User: The target is prefoldin subunit 6 from Bursaphelenchus, and the binder is a 64-residue minibinder.
Target sequence: MSEVQEFEAKLRKAFHDLALKTSQTNDQLEEVRYTKNLMEQNIKVAEIAKEEVGKLEPERDVYHSIGRIFVYRKHDEEINDQQKDIENYKKKIEDLEKQKEYLTKSLNDAQTNLREMVQQSRTEKA
Starting binder sequence: SAEEVREELQEAVEEALEEGTPEDAFDKLLEMREKMKESGELTEEILEVFYDFIIELVDMFVGQ

The two are predicted to dock like this:
Amino acid sequence: MSEVQEFEAKLRKAFHDLALKTSQTNDQLEEVRYTKNLMEQNIKVAEIAKEEVGKLEPERDVYHSIGRIFVYRKHDEEINDQQKDIENYKKKIEDLEKQKEYLTKSLNDAQTNLREMVQQSRTEKA
Amino acid sequence: SAEEVREELQEAVEEALEEGTPEDAFDKLLEMREKMKESGELTEEILEVFYDFIIELVDMFVGQ
């Protein structure tokens, strides 16, 4: 009797824990998706800015706003800064993809563990 | 009979899922199992039916 009651309590706890983990993991995955989309937008904006500066003659300087004033920047410096930003955004996207894979696997593993717990109980009763 | 219990559990699970979550349906299954255990009606055949539904609910959490 107490073994059956102990198993039922463990199963109920495991089911509750899976439900909580699923909710938390889905929230985290949504945050990953949102941040990835933001990084992709930032890349598009940086690529457009790079293209527009590239249409200017190489000797032309570009102005960069800092607060109330425009500051002089060399054509090469602006293009290099935009390219560096793009590379940083791409690295963040790569890290976010790894995080997504980890979260997905962790949730699938938790579900598999609960399924195996239930299956083991059936086998031992047979 | 185990077939009658399966039909009753199917209806209860579908109702609980329609208005709630897989966890709500799991709670309902445990409630029904406990009632049948207390009344002495919980045979091994009927217990297998409960396990079938429990596994089905576990599969729903990740998929949707």
All structures and binding changes discussed here are computed by structure prediction; none has been measured in a lab. The first step is E48D, on the binder's helix 3. Is this substitution expected to increase the affinity of the binder for the target?

Model: No; no change is expected. The binder's Glu48 forms a salt bridge with the target's Arg122. Asp48 keeps it and adds a hydrogen bond from its own backbone to Arg122. Both side chains are acidic, so the shorter one can probably do the same job. The starting design remains the baseline.

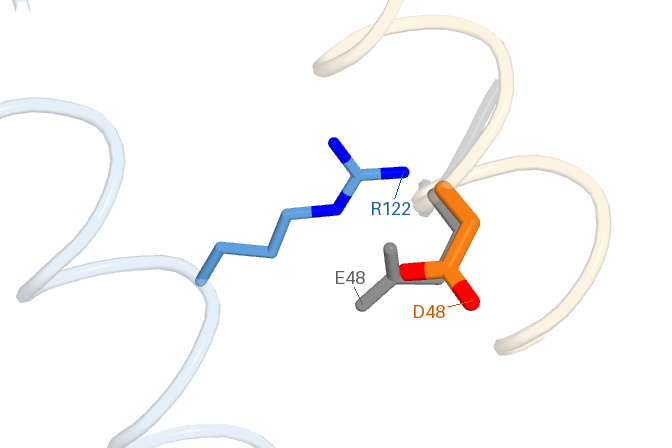
E48D on the binder, with the old side chain in gray, the new one in orange and the target's Arg122 in blue. Dashes in these pictures mark polar contacts in a single prediction; the text follows the consensus of the predictions, so the two can differ.

User: The next step is V62A, near the end of helix 3. Predict the consequence for target engagement.

Model: Probably no change in engagement. Val62 packs against the target's Leu107 and Gln111, while the smaller Ala62 reaches only Gln111. Elsewhere, the binder's Val58 gains a contact with Gln111, which may help offset the loss. The baseline is unchanged.

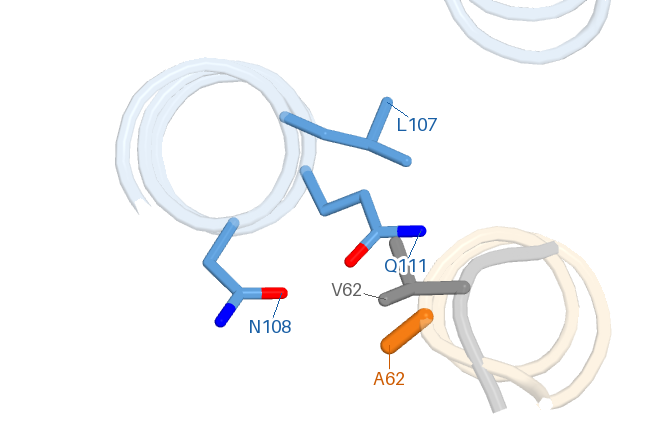
V62A on the binder, shown with the target's Leu107, Asn108 and Gln111.

User: Now two substitutions together: E34S/V58E, one on helix 2 and one on helix 3. State whether the pair is favourable or unfavourable for binding.

Model: Unfavourable, by prediction. In the baseline, Glu34 sits near the target's Glu8, a pairing of like charges. Val58 packs on Phe15, Leu114 and Arg115 of the target, and its backbone hydrogen-bonds to Gln111. Neither new side chain is placed reliably by the model, so there are no new contacts to interpret. A charged Glu58 would likely sit poorly against Phe15 and Leu114, but the step can't separate its effect from that of Ser34. Neither is carried forward.

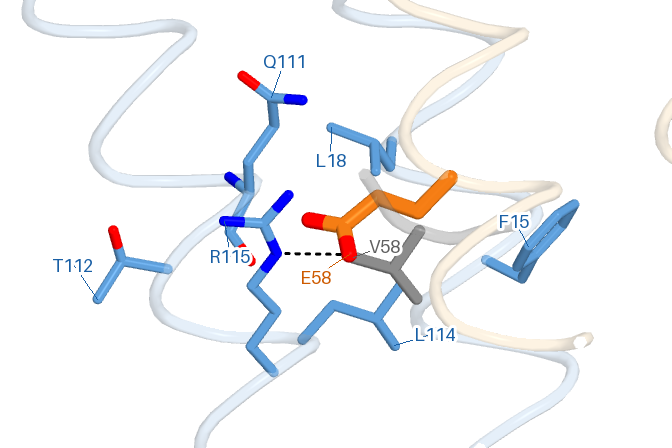
V58E on the binder, shown with the target's Phe15, Leu18, Gln111, Thr112, Leu114 and Arg115.

User: Next is I55Y, on helix 3. Should it be avoided?

Model: Yes, binding is predicted to drop. Ile55 packs against the target's Val118 and Gln119. The model gives no dependable position for Tyr55, so what replaces those contacts is unknown. One possible reason is size: tyrosine is much bulkier than isoleucine and may not fit here. The baseline keeps Ile55.

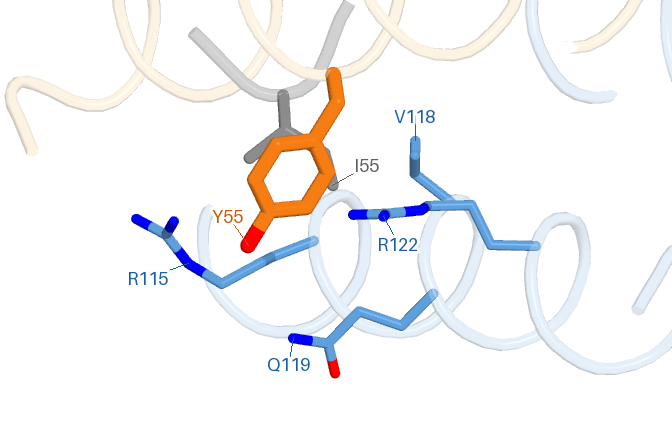
I55Y on the binder, shown with the target's Arg115, Val118, Gln119 and Arg122.

User: The following step is L30I, on helix 2. Is binding to the target preserved, improved, or reduced?

Model: Preserved, according to the prediction. Leu30 packs on the target's Arg12. Ile30 loses that contact and makes only a slight one with Glu8. Since the two side chains are equally greasy and similar in size, the exchange may simply be too mild to matter. Leu30 stays in the baseline.

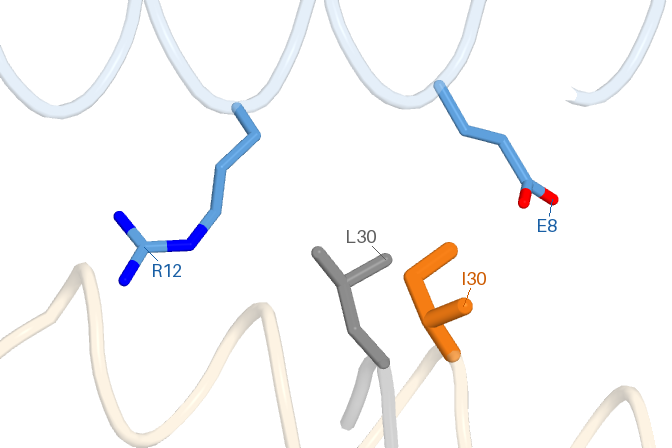
L30I on the binder, shown with the target's Glu8 and Arg12.

User: Next comes F26M, also on helix 2. Is it expected to increase the affinity of the binder for the target?

Model: Yes, a large increase is expected. Phe26 packs on the target's Leu11, Arg12 and Phe15; Met26 keeps Leu11 and Phe15 but gives up Arg12. Around it, the binder's Pro22 now touches Phe15, Leu30 reaches Leu11, and the backbone of Glu48 hydrogen-bonds to Arg122. Methionine is slimmer than phenylalanine yet still greasy, which may leave its neighbours more room on this surface. F26M is carried forward, and the design containing it is the new baseline.

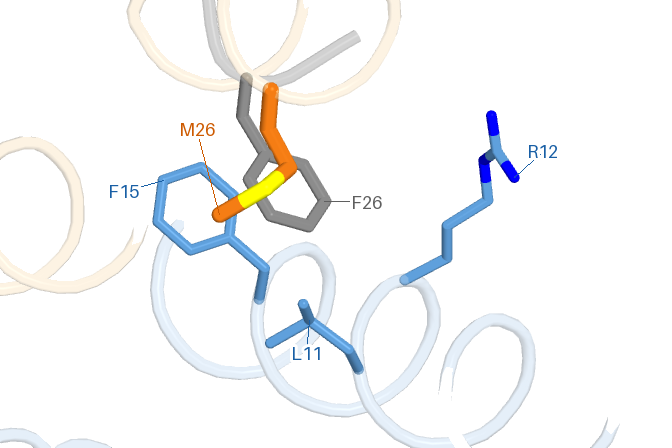
F26M on the binder, shown with the target's Leu11, Arg12 and Phe15.

User: On that baseline, the step is P22E, near the start of helix 2. Predict the consequence for target engagement.

Model: Probably no change in engagement. Pro22 packs on the target's Phe15, and so does Glu22. The contact apparently doesn't depend on having proline there. The substitution is not carried forward.

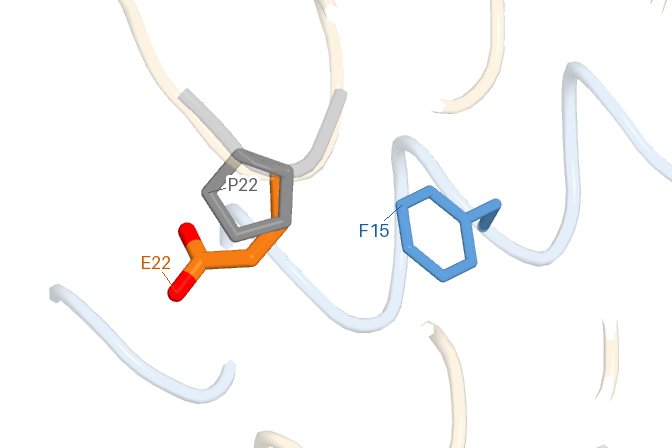
P22E on the binder, shown with the target's Phe15.

User: E48D is tried again, this time with Met26 present. State whether it is favourable or unfavourable for binding.

Model: Neither; it looks neutral in the prediction, as it did on the starting design. Glu48 now has three interactions with the target's Arg122: a salt bridge, packing and a backbone hydrogen bond. Asp48 retains the salt bridge and the backbone bond but loses the packing, as might be expected of a shorter side chain. The acidic charge is kept in either case. Glu48 stays.

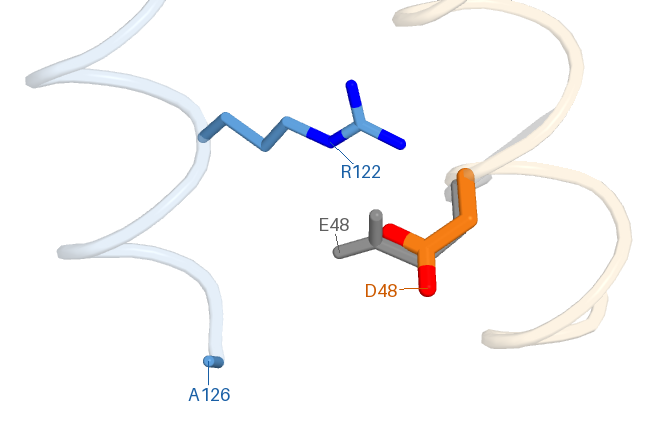
E48D on the binder in the Met26 background, shown with the target's Arg122 and Ala126.

User: Next is a neighbouring pair on helix 3, V58A/D59E. Should it be avoided?

Model: Yes, binding is predicted to drop, and the whole pose shifts. Ala58 keeps only Leu114, losing Val58's contacts with Phe15 and Arg115 and its backbone bond to Gln111. Asp59 had a backbone hydrogen bond to Gln111 and a salt bridge with Arg115; Glu59 instead packs on Val118 and pairs with Arg122. The binder's Glu23 loses its contacts with Phe15 and His16, and Arg33 ends up near Arg12, a like charge. New contacts from Glu48 to Lys125 and from Tyr51 to Val4 don't appear to compensate. The smaller Ala58 probably covers less of the greasy surface, though the pair can't be separated here. The baseline is unchanged.

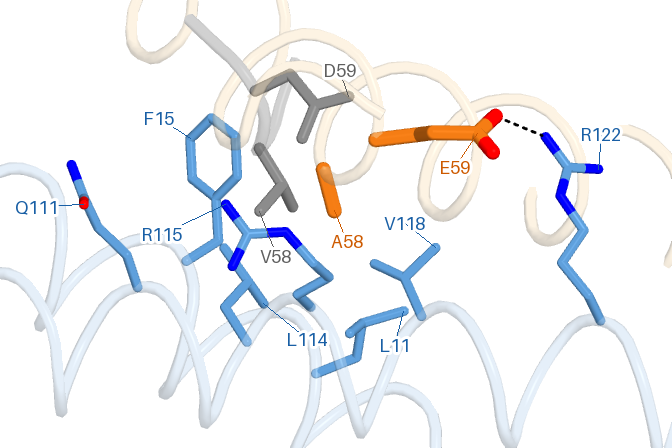
V58A/D59E on the binder, shown with the target's Leu11, Phe15, Gln111, Leu114, Arg115, Val118 and Arg122.

User: The next step is P22V/E48D, spanning helices 2 and 3. Is binding to the target preserved, improved, or reduced?

Model: Reduced, by prediction. Val22 still packs on the target's Phe15, and Asp48 keeps its salt bridge and backbone hydrogen bond to Arg122. The visible losses are elsewhere: the binder's Met26 and Leu30 both let go of Leu11. E48D alone is neutral on this same baseline, so suspicion falls on P22V or on the combination. The contacts don't show why valine would cause this. Neither substitution is kept.

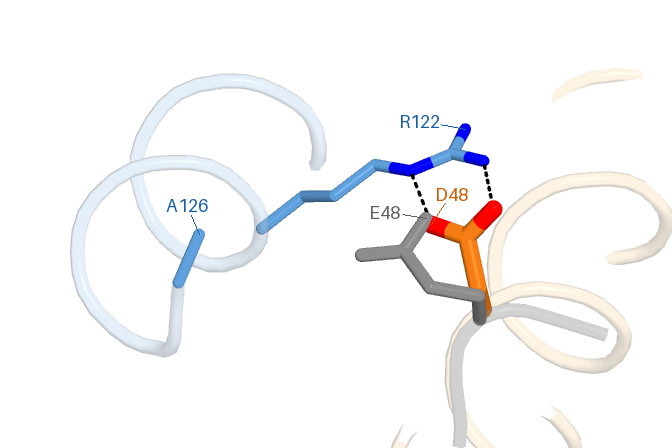
E48D on the binder, from the P22V/E48D step, shown with the target's Arg122 and Ala126.

User: Now R33I/L57S, again one substitution on each helix. Is the pair expected to increase the affinity of the binder for the target?

Model: No; a decrease is expected. Arg33 forms a salt bridge with the target's Glu8, and Leu57 packs on Phe15. Neither Ile33 nor Ser57 holds a steady contact with the target. Pro22 and Glu23 also lose Phe15, and Leu30 loses Leu11. There are gains, with Ile54 reaching Phe15, Val62 reaching Leu18 and the backbone of Ile55 bonding to Arg115, but they seem not to be enough. Losing a charge pair and a greasy contact together is a plausible cause; their shares are unknown. The baseline keeps Arg33 and Leu57.

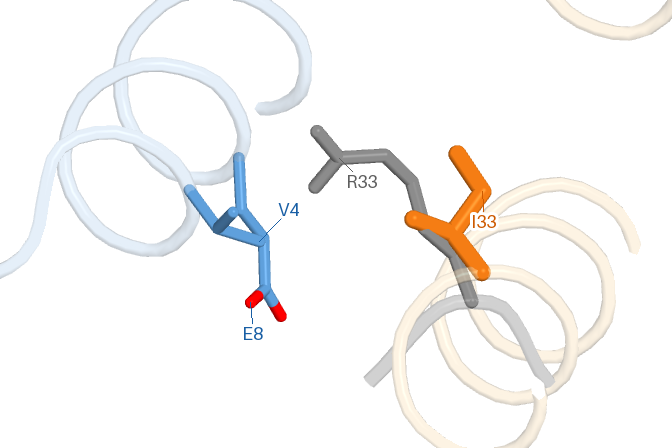
R33I on the binder, shown with the target's Val4 and Glu8.

User: The next step is E31R/F61Y, on helices 2 and 3. Predict the consequence for target engagement.

Model: Probably weaker engagement. Residue 31 makes only a slight contact with the target's Arg12, before and after. Phe61 and Tyr61 pack on the same four target residues: Phe15, Leu18, Ala19 and Thr22. The one listed loss is Met26's contact with Leu11. The contacts therefore explain little. Placing Arg31 near Arg12 brings like charges together, which may contribute, but the step doesn't isolate it. The baseline stays as it was.

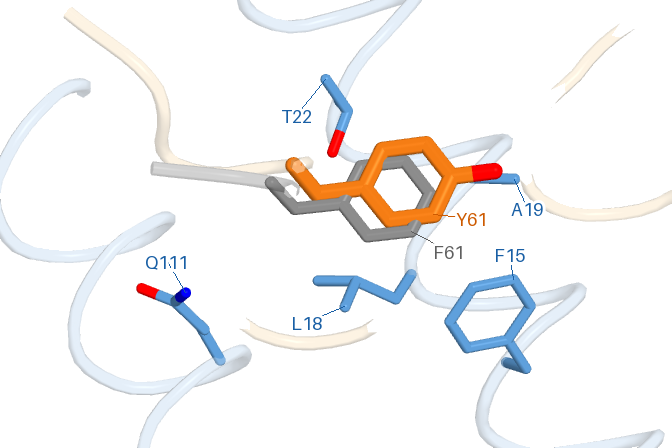
F61Y on the binder, shown with the target's Phe15, Leu18, Ala19, Thr22 and Gln111.

User: Next is I55L/F61V, both on helix 3. State whether the pair is favourable or unfavourable for binding.

Model: Favourable, by prediction: a clear gain, though not as large as the one from F26M. Leu55 keeps Ile55's contacts with the target's Arg115, Val118 and Gln119. Val61 keeps Phe15, Leu18 and Ala19 and gives up Thr22. Tyr51 gains Lys125 and Val62 gains Leu18, while Glu48 loses its backbone bond to Arg122 and Val58 its contact with Arg115. The smaller Val61 may make room for Val62 to reach Leu18, but credit belongs to the pair. Both are carried forward, so the baseline now holds F26M, I55L and F61V.

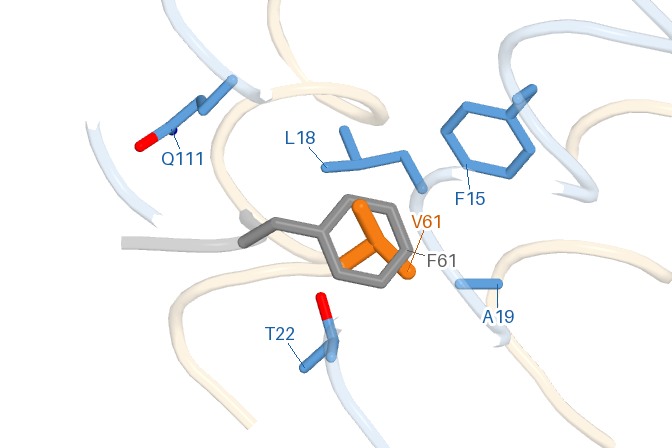
F61V on the binder, shown with the target's Phe15, Leu18, Ala19, Thr22 and Gln111.

User: On this baseline, the step is L57Q, on helix 3. Should it be avoided?

Model: Not necessarily; it's predicted to be neutral. Gln57 still packs on the target's Phe15, as Leu57 does. The backbones of Val58 and Asp59 gain hydrogen bonds to Gln111, while Glu23 loses Phe15 and Glu48 loses its packing on Arg122. These gains and losses may roughly cancel. Leu57 remains.

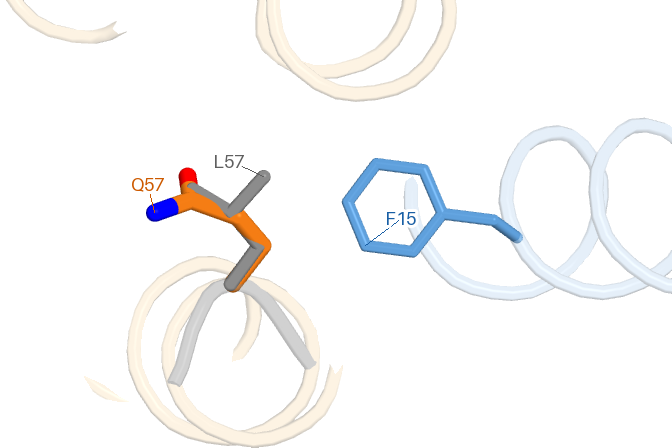
L57Q on the binder, shown with the target's Phe15.

User: Next is P22S/V62A. Is binding to the target preserved, improved, or reduced?

Model: Preserved, according to the prediction. Ser22 packs on the target's Phe15, just as Pro22 does. Ala62 keeps Gln111 but loses Leu18 and Leu107, and Tyr51 loses Lys125. V62A was also neutral on the starting design, so the outer contacts of Val62 may contribute little. The baseline is unchanged.

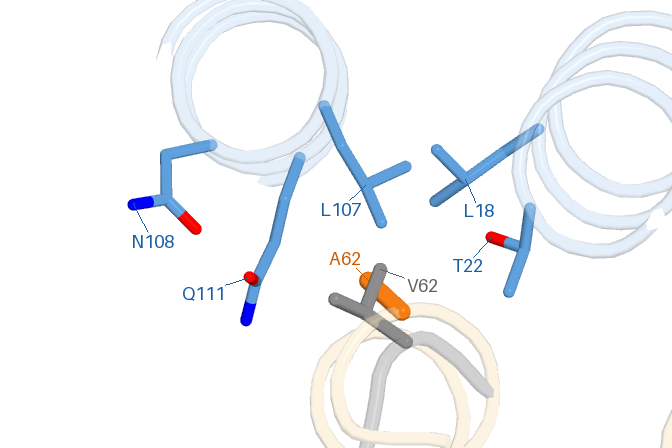
V62A on the binder, from the P22S/V62A step, shown with the target's Leu18, Thr22, Leu107, Asn108 and Gln111.

User: The next step is V61F/Q64I, which returns phenylalanine to position 61 and changes the binder's final residue. Is it expected to increase the affinity of the binder for the target?

Model: No; a decrease is expected, even though several contacts are gained. Phe61 recovers Thr22 while keeping Phe15, Leu18 and Ala19. Ile64 packs on the target's Leu29 and Leu107, where Gln64 had no steady contact. Val58 gains Arg115, and the backbones of Val58 and Asp59 bond to Gln111. Against this, Tyr51 loses Lys125, Val62 loses Leu18, and Asp59 loses its side-chain bond to Gln111. The bulkier Phe61 may crowd Val62 off Leu18, but Ile64 could also be responsible. Val61 and Gln64 stay.

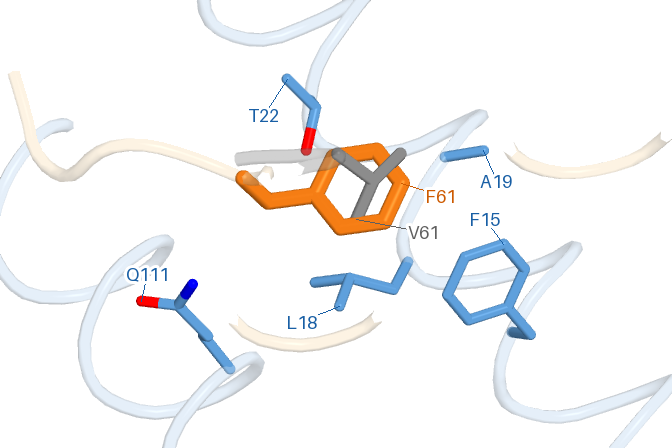
V61F on the binder, shown with the target's Phe15, Leu18, Ala19, Thr22 and Gln111.

User: Now E48A/D59E, both on helix 3. Predict the consequence for target engagement.

Model: Probably no change in engagement. Ala48 loses the salt bridge and packing with the target's Arg122, leaving a backbone hydrogen bond. Glu59 keeps Asp59's salt bridge with Arg115 and its side-chain bond to Gln111, and adds a backbone bond to Gln111. Val58's backbone also bonds to Gln111. These additions may offset the lost charge pair at position 48. Neither substitution is carried forward.

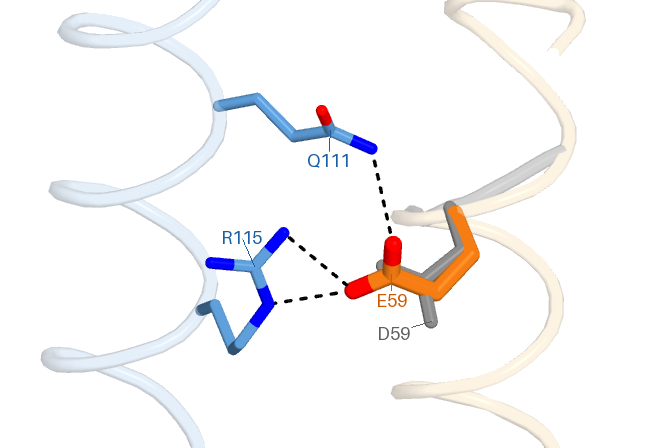
D59E on the binder, shown with the target's Gln111 and Arg115.

User: The next step is K37R/V58I, on helices 2 and 3. State whether the pair is favourable or unfavourable for binding.

Model: Favourable, with a clear predicted gain. Lys37 only grazes the target's Ser2 and Val4, whereas Arg37 packs on Val4. Ile58 keeps Val58's contacts with Phe15 and Leu114. Tyr51's side chain now hydrogen-bonds to the backbone of Ser121, Asp59 packs on Arg115, and Arg33 trades its salt bridge with Glu8 for packing on Phe7. Both new side chains are slightly larger and may fill the interface better, though neither can be credited alone. Both join the baseline, alongside F26M, I55L and F61V.

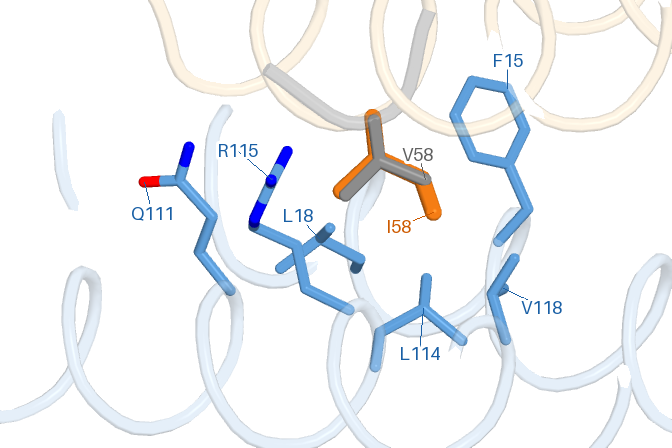
V58I on the binder, shown with the target's Phe15, Leu18, Gln111, Leu114, Arg115 and Val118.

User: Next is M26Y/L30E, on helix 2. Should it be avoided?

Model: Not necessarily; it's predicted to be neutral. Tyr26 packs on the target's Arg12 and Phe15 but loses Met26's contact with Leu11. Glu30 also loses Leu11, but forms a salt bridge with Arg12. Glu23 pairs with Arg12 too, and Arg33 regains its salt bridge with Glu8. Meanwhile Pro22 loses Phe15, Arg33 loses Phe7 and Arg37 loses Val4. New charge pairs may be making up for lost packing. The baseline keeps Met26 and Leu30.

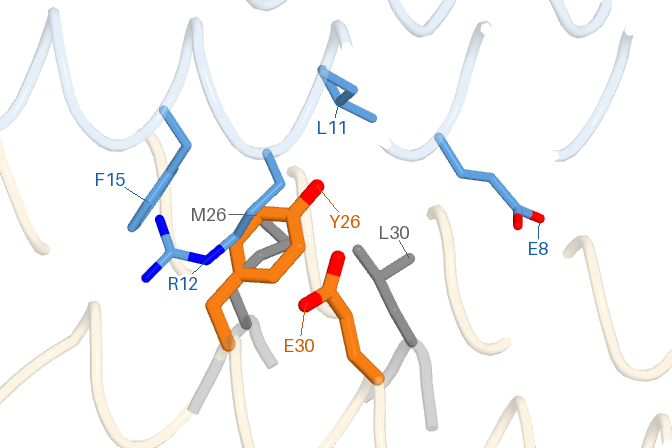
M26Y/L30E on the binder, shown with the target's Glu8, Leu11, Arg12 and Phe15.

User: Which design is the best overall, and what does this target want from a binder?

Model: The best is the baseline after K37R/V58I. It carries F26M, I55L, F61V, K37R and V58I, and is predicted to bind far better than the starting design.
Final binder sequence: SAEEVREELQEAVEEALEEGTPEDAMDKLLEMREKMRESGELTEEILEVFYDFILELIDMVVGQ

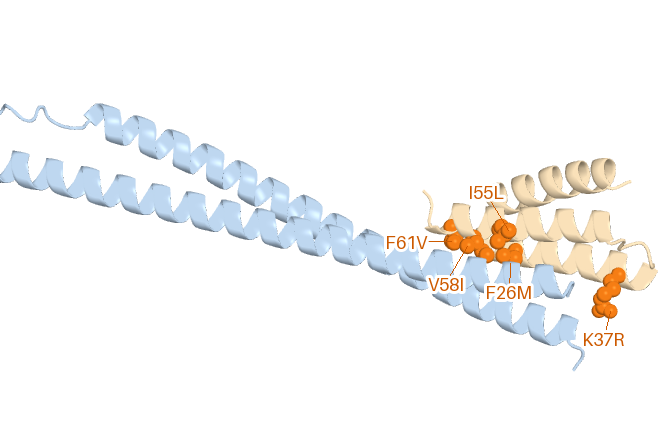
The whole final complex, with the target in pale blue, the binder in pale orange and the side chains that differ from the start as orange spheres.

The predictions favor a greasy stripe along the binder's two contacting helices, set against the target's Leu11, Phe15, Leu18, Leu114 and Val118. Position 26 has the clearest lesson: methionine is strongly preferred to phenylalanine in the starting design. Position 55 suits leucine or isoleucine, and tyrosine is best avoided. Position 58 appears to want a branched, greasy side chain; the steps introducing alanine or glutamate both fared worse, though each included a second change. Position 61 seems to prefer valine to phenylalanine, again only from paired steps.

Around that stripe, charge should complement the target. Acidic side chains at 27, 52 and 59 face Arg12, Arg122 and Arg115, although 27 and 52 were never varied. At 59, glutamate can stand in for aspartate in at least one setting. At 48, aspartate serves as well as glutamate, and even alanine is tolerated alongside D59E. Basic side chains at 33 and 37 lie near Glu8, Phe7 and Val4, but their separate value is unproven.

Some positions are forgiving: 22 accepts glutamate, while its valine step did worse; 57 accepts glutamine; and 62 accepts alanine. What the predictions advise against is excess bulk at 55, probably polar or undersized residues at 58, and counting contacts as proof of better binding, since V61F/Q64I gains several and still falls behind.